User: The target is a PilZ domain-containing protein from Novosphingobium.

Target sequence: MLVKRAAGHEGNSWGAAPRGPVITATYRRGVLRAKVSVSELTCRSARIDSMDAVKPGMLVWITLPGLEARPATVDWTSGFTAGLSFEAPLHPAILDAILDGRIGSVH

Starting binder, a 76-residue minibinder: SDSERRRRILERRLRQIEANMGAMEERFEEFLARNPGSEEGRERRERFENLFESFSEQFEEYKEEIEEEIERLDRQ

Predicted structure:
Amino acid sequence: MLVKRAAGHEGNSWGAAPRGPVITATYRRGVLRAKVSVSELTCRSARIDSMDAVKPGMLVWITLPGLEARPATVDWTSGFTAGLSFEAPLHPAILDAILDGRIGSVH
Amino acid sequence: SDSERRRRILERRLRQIEANMGAMEERFEEFLARNPGSEEGRERRERFENLFESFSEQFEEYKEEIEEEIERLDRQ
Repeated sequence: MLVKRAAGHEGNSWGAAPRGPVITATYRRGVLRAKVSVSELTCRSARIDSMDAVKPGMLVWITLPGLEARPATVDWTSGFTAGLSFEAPLHPAILDAILDGRIGSVH
Repeated sequence: SDSERRRRILERRLRQIEANMGAMEERFEEFLARNPGSEEGRERRERFENLFESFSEQFEEYKEEIEEEIERLDRQ
């Protein structure tokens, strides 16, 4: 099995259309609050498109549909896309419900 | 005094939001300067233009909420 990426979505992957379901979530960092597009959501990670200028290591808060706000750390950035990791992973059943649209809107 | 403290907190939030809007605008302008218009990059440019517009609208809405709260405190 060949690993197709070294560590994350860096470099030329920014600006590309997200793959798979896209979910609208509330993003918060300090006083900044905005609805953001979340894609490539897993139990431990997510991709967001955001105009907020963040750097790896920063703490942000994401409120996925139907859930309470949860802390996430910025793992990488590329253009206006950021990769996040969750300190507390989503339960797989909750993830499935979000992706199936039972808690929110997906495509 | 409590109303004045809350008013000062809200005014500070407005300034922070305006600073974030300014930083966002600078990042967008830098993107445009580094990615001059071309057919090859048109879709990416349109997506980032839409993202900028979405965030600008949301920041303006948030500013309006805070301004309305300050006005409410002023009527007490």

Reply: Every structure and outcome here is computed by prediction, with nothing measured in an assay.

User: Would you keep a mutant with Q16Y and N20V in helix 1 and L51Q in helix 2?

Reply: Drop it; predicted binding suffers badly. Binder Q16 rests against target V31, N20 grazes target V31 and L32, and L51 lies against target D49, S50 and M51. The mutant cannot be placed reliably, so its contacts are unknown. A polar glutamine may suit the greasy methionine poorly, but the three mutations cannot be separated.

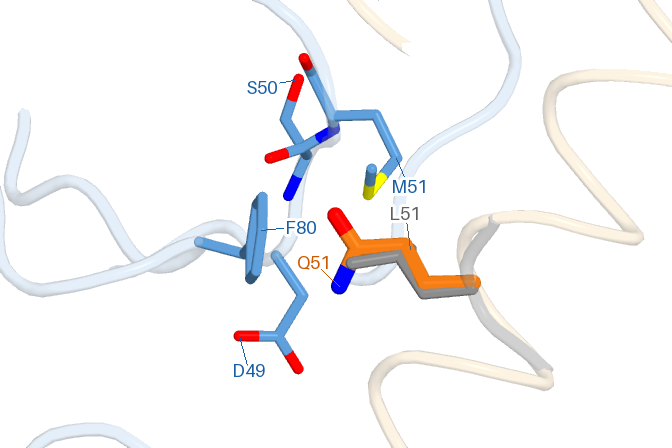
L51Q laid onto the earlier pose near target D49, S50 and M51, with the old side chain gray, the new one orange and target residues blue. Only one of the repeated predictions is pictured each time, with dashes for its possible hydrogen bonds; only those that persist from model to model count as bonds in the text.

User: How would N20F, with R47S and F55K in helix 2, change engagement with the target?

Reply: It greatly weakens predicted engagement, so the start remains the reference. No dependable pose emerges. In the reference, binder N20 makes only glancing contact, R47 hydrogen-bonds to the backbone of target G15 and A16, and F55 covers target A34, V36, S50 and M51. Putting a charged lysine on that largely nonpolar patch is a plausible cause.

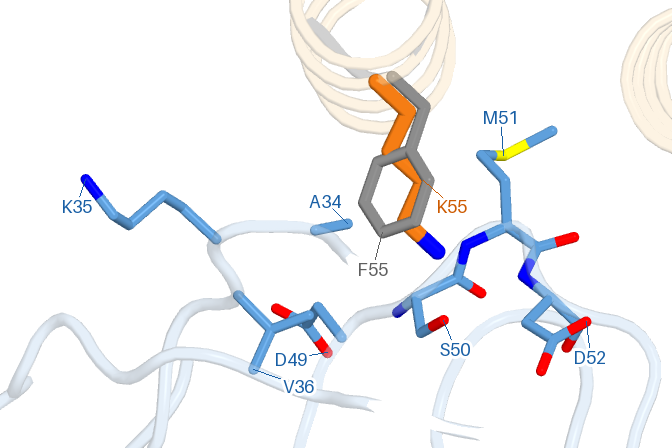
F55K laid onto the earlier pose near target A34, V36, S50 and M51.

User: With F48L and S54N, both in helix 2, does the binder still hold on as well?

Reply: Yes, and even better in the prediction, so this becomes the reference. Binder F48 touches target W14, G15 and F80, whereas the smaller leucine keeps F80. N54 brushes target K35, where serine has no stable contact, and binder R47 loses its hydrogen bond to target A16. These contacts do not explain the gain.

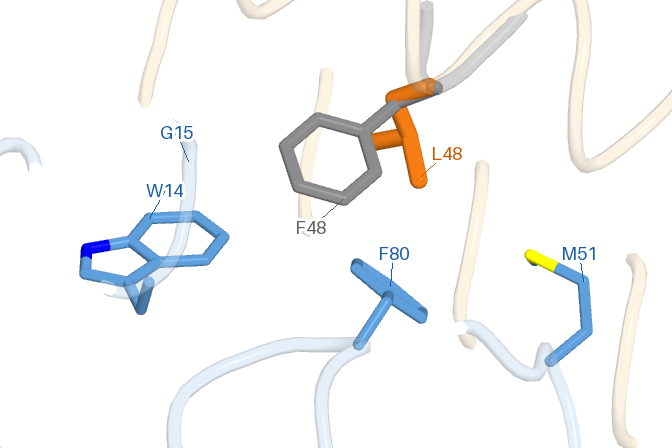
F48L with target W14, G15, M51 and F80.

User: How is the thermodynamic favourability of binding affected by F59Y and Y62L, further along helix 2?

Reply: It is predicted to go up, and both mutations are carried forward. Binder Y59 keeps the ring contact with target L32. Position 62 trades a tyrosine against target R33 for a leucine lightly touching target V31, L32 and R33. Binder N20 also settles against target L32, and L48 against target M51. The pair may let these nonpolar surfaces fit more closely.

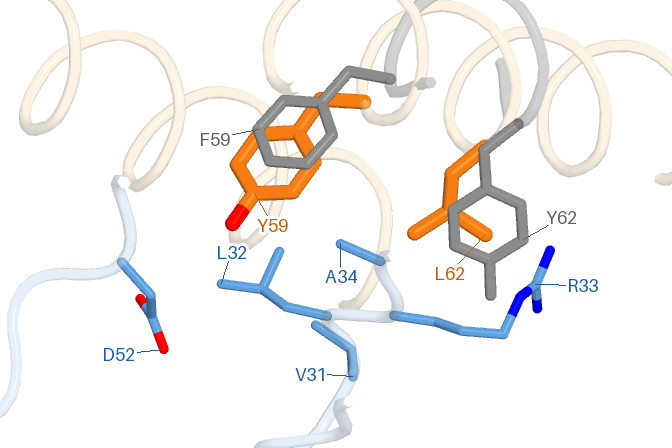
F59Y and Y62L with target V31, L32 and R33.

User: Would you keep L51K with F55W?

Reply: Drop it; predicted binding falls sharply. In the reference, these binder residues sit a helical turn apart and share target S50 and M51, with L51 also reaching target W14 and D49. The mutant has no trustworthy pose. Lysine might seem a partner for D49, but burying its charge, fitting a larger ring, or both probably costs too much.

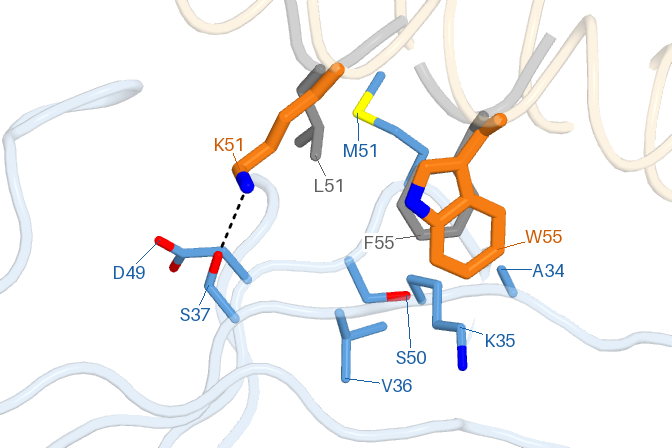
F55W and L51K with target A34, V36, D49, S50 and M51.

User: What do L48I and Q58A, both in helix 2, do to engagement?

Reply: They weaken it greatly in the prediction. Binder I48 keeps target W14 and F80 but loses M51, perhaps because isoleucine branches closer to the backbone. A58 still touches target A34, but gives up glutamine's contact with target K35 and the hydrogen bond to its backbone. Binder N20 also leaves target L32. Either mutation could be responsible.

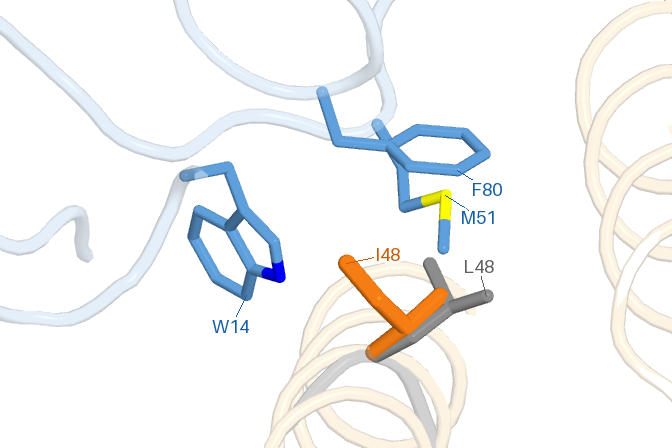
L48I with target W14, M51 and F80, the old binder laid onto the new pose.

User: Does a mutant with M24Y in helix 1, plus L48W and Q58Y, hold on as well?

Reply: No, it is predicted to hold on far less well, and its position is uncertain. In the reference, binder M24 and L48 both contact target M51, while Q58 hydrogen-bonds to the target K35 backbone. All three become large, rigid aromatics, which may crowd the interface.

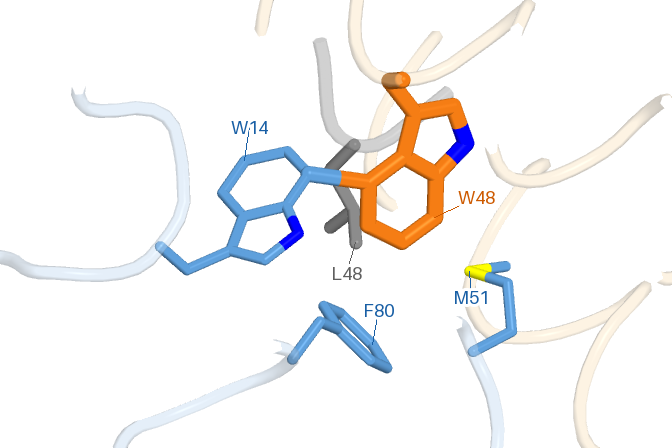
L48W with target W14, M51 and F80.

User: How do L48T, F52V and Q58I, all in helix 2, affect the favourability of binding?

Reply: Predicted favourability goes down. Binder T48 hydrogen-bonds to target W14 and keeps F80, but loses M51. V52 still touches target M51 with a smaller side chain, and I58 keeps target A34 but loses the K35 hydrogen bond. Elsewhere, binder I17 and L62 gain contacts while N20, R47 and F55 lose some. The new hydrogen bond apparently cannot offset the losses.

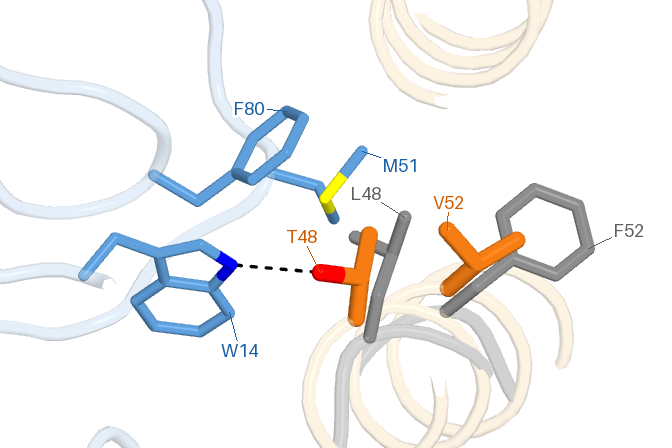
L48T and F52V with target W14, M51 and F80.

User: Is R47L with L62A one to keep or drop?

Reply: Drop it; predicted binding suffers. Binder position 47 exchanges its hydrogen bond to the target G15 backbone for a leucine lying against target D49. A62 has no lasting contact with the target V31 to R33 stretch that leucine brushes. Despite gains elsewhere, binder Q16 and N20 also lose target V31 and L32, so that end of the interface may loosen.

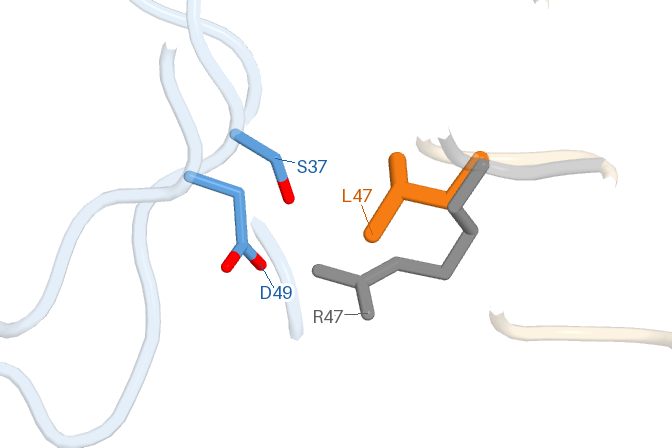
R47L with target S37 and D49, the old binder laid onto the new pose.

User: How would R13L and F31Y in helix 1, together with R47L, change engagement?

Reply: They strengthen predicted engagement, and this mutant becomes the reference. Binder L13 keeps arginine's contact with target V31, now without a charge. Y31 keeps target F80 but leaves W14, and L47 again swaps target G15 for D49.

The pose shifts. Binder R44 leaves target G15 to form a salt bridge with target D49 and a hydrogen bond to target T81, and binder L51 reaches target V36, although Q16 and N20 lose their contacts. The new arrangement may explain the gain, but R47L appears in the previous mutant too, so it cannot take the credit alone.

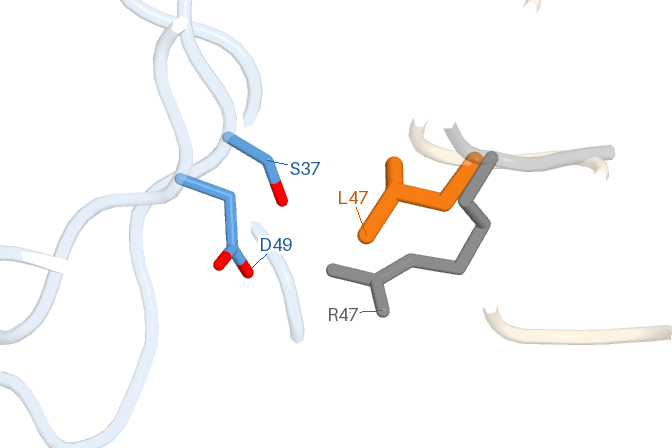
R47L with target S37 and D49, the old binder laid onto the new pose.

User: With R44F and F52M in helix 2, does it still hold on as well?

Reply: Yes, about as well by prediction, so the reference stays. Binder F44 gives up the salt bridge and hydrogen bond, but escapes the like charge of target R47 and spreads over target G15 to P18 and D49. M52 keeps target M51, and binder L47 gains target P18 and S37. Added surface contact seems to balance the lost polar bonds.

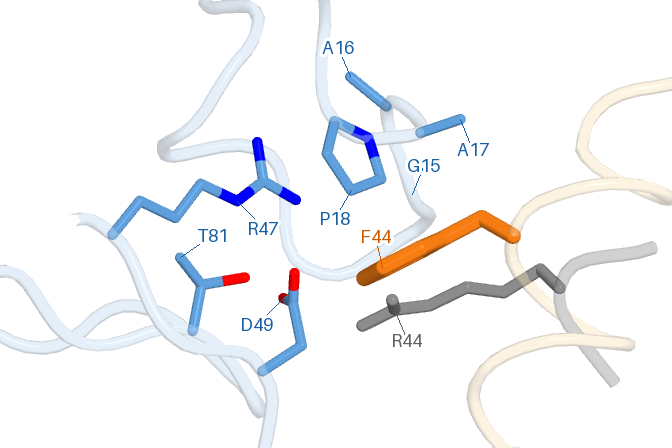
R44F with target G15 to P18, R47, D49 and T81.

User: What happens to favourability with F28L in helix 1 and Q58N?

Reply: It is predicted to go down. Binder position 28 moves from target M51 to F80. N58 touches target R33 and A34, just as glutamine does in the current reference. Losing a ring against the methionine is the visible difference, though the shorter residue 58 may also matter.

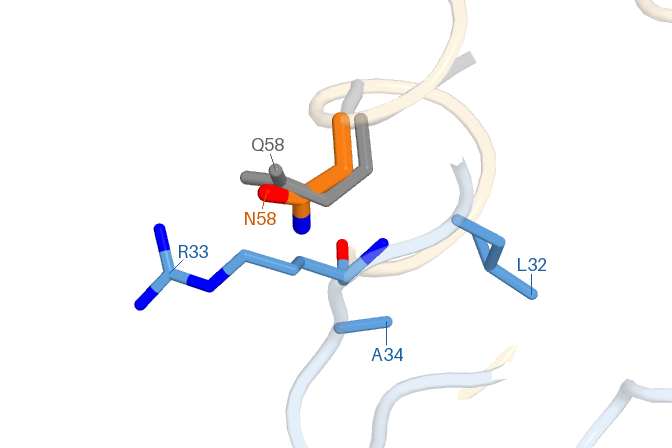
Q58N with target L32, R33 and A34.

User: Would you keep F52L with F55Y?

Reply: Drop it; predicted binding suffers. Binder L52 still touches target M51. Y55 adds hydrogen bonds to target S50 and the K35 backbone, but loses target V36, and binder F28 leaves target M51. A buried hydroxyl must shed its water, so new hydrogen bonds need not repay lost nonpolar contact.

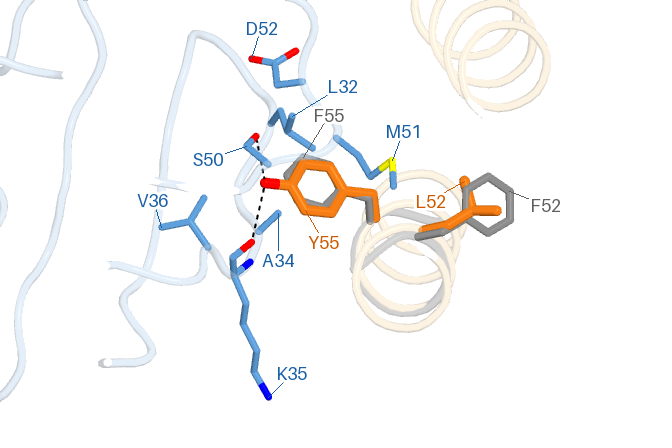
F55Y and F52L with target L32, A34, K35, V36, S50, M51 and D52.

User: And how does L13Y with F55Y change engagement?

Reply: It weakens predicted engagement severely. Binder Y13 touches target V31, as leucine does. Y55 forms the same hydrogen bonds as before, and both it and binder L51 lose target V36. The two F55Y mutants suggest that this site prefers an unsubstituted ring, though neither isolates the mutation.

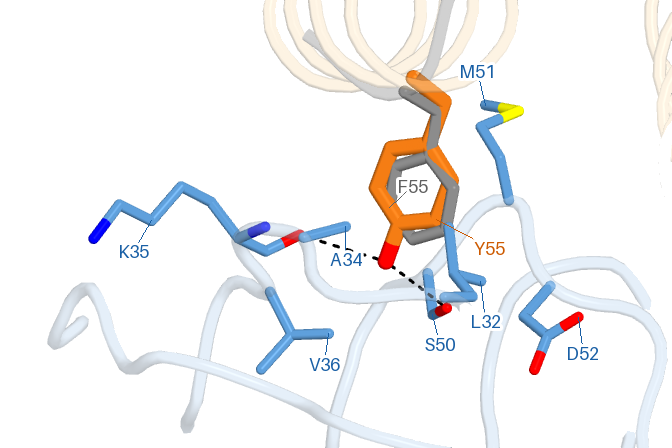
F55Y with target L32, A34, K35, V36, S50, M51 and D52.

User: Does I17S in helix 1, with F55T and Q58E, hold on as well?

Reply: No, its predicted hold is far weaker. Binder S17 grazes target V31, as isoleucine does. E58 trades target R33 and A34 for a salt bridge with target K35, while T55 keeps only target A34 from phenylalanine's broad footprint. Binder N20 and M24 gain target L32, but Y59 and L62 lose their contacts. A salt bridge probably cannot replace so much hydrophobic burial.

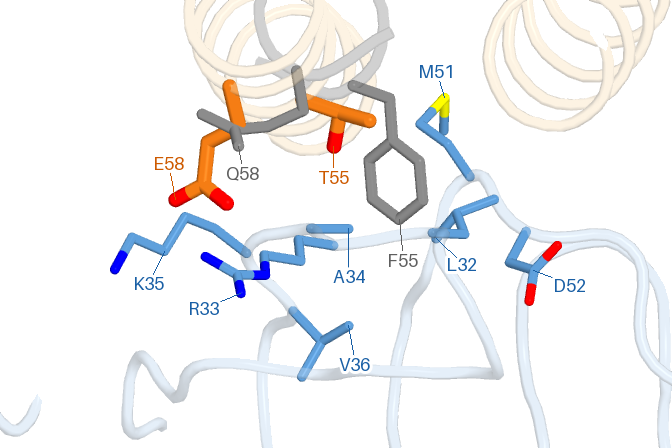
F55T and Q58E with target L32, A34, K35, V36 and M51.

User: How is favourability affected by L47R with Y59V?

Reply: It goes down in the prediction. The restored binder arginine leaves target D49 for V22 instead of forming a salt bridge. V59 only skims target L32, where tyrosine rests firmly. Despite some gains elsewhere, binder F55 loses target V36 and S50, and Q58 loses target A34, suggesting that helix 2 sits less well.

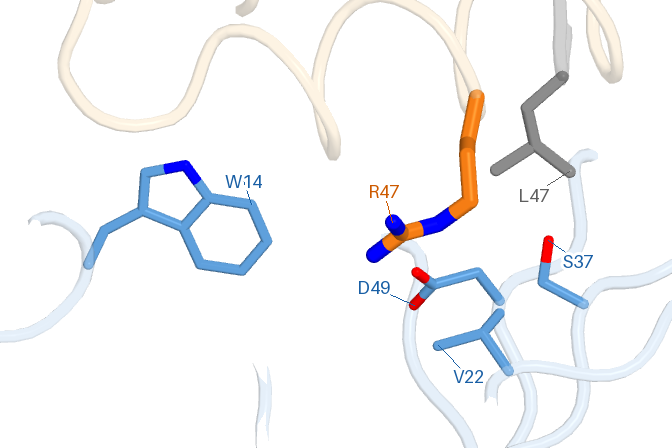
L47R with target V22, S37 and D49.

User: Would you keep R12A in helix 1 with L51I?

Reply: Either way; predicted binding hardly shifts, and the reference stays. Binder position 12 has no consistent target contact before or after. I51 keeps target D49 and M51 and exchanges V36 for S50, while binder F28 gains target F80 and L47 loses target D49. A similarly sized hydrophobic residue seems acceptable at 51.

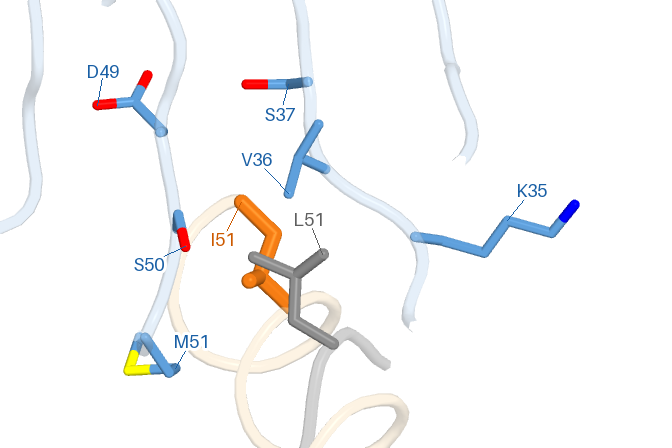
L51I with target V36, D49, S50 and M51.

User: How would F52S with Q58I change engagement?

Reply: It greatly weakens predicted engagement. Binder S52 still touches target M51, but offers little nonpolar surface. I58 keeps target A34 and loses R33. Binder F28 and L47 gain contacts, but R27 loses its hydrogen bond to the target M51 backbone. Removing the ring may unsettle the cluster around that methionine.

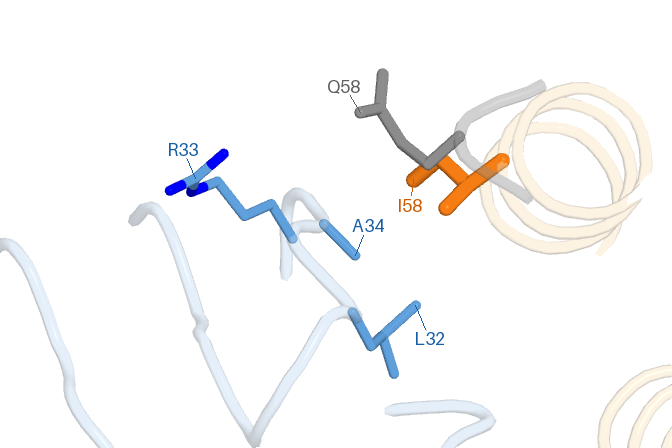
Q58I with target L32, R33 and A34.

User: Which design is best overall?

Reply: It is the reference carrying R13L, F31Y, R47L, F48L, S54N, F59Y and Y62L. It has a confident predicted interface and is expected to bind far better than the start.

Final sequence: SDSERRRRILERLLRQIEANMGAMEERFEEYLARNPGSEEGRERRELLENLFENFSEQYEELKEEIEEEIERLDRQ

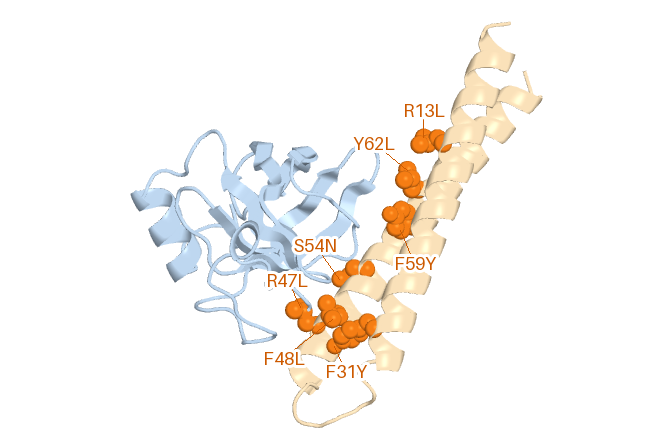
The final complex, with the target pale blue, the binder pale orange and side chains that differ from the start as orange spheres.

User: What does this target want from a binder?

Reply: The predictions favour a hydrophobic cradle around target M51, made of binder M24, F28, L48, L51, F52 and F55. They favour phenylalanine at 55, reaching across to target L32, A34 and V36, along with leucine at 48, leucine or isoleucine at 51, and phenylalanine or methionine at 52.

Around that core, binder R27 hydrogen-bonds to the backbone of target M51 and G79, and Y31 meets target F80. Binder L13, Y59 and L62 give nonpolar cover to target V31 and L32, while Q58 lies against target R33 and A34. Beside target D49, the best design has leucine at 47, and either arginine or phenylalanine appears workable at 44.

Because mutations always come in groups, each preference is an inference. The predictions argue against polar or charged residues at 51 and 55, tryptophan in the core, shrinking 28, 52 or 59, replacing Q58, and giving up hydrophobic contact in the core for a hydrogen bond or salt bridge.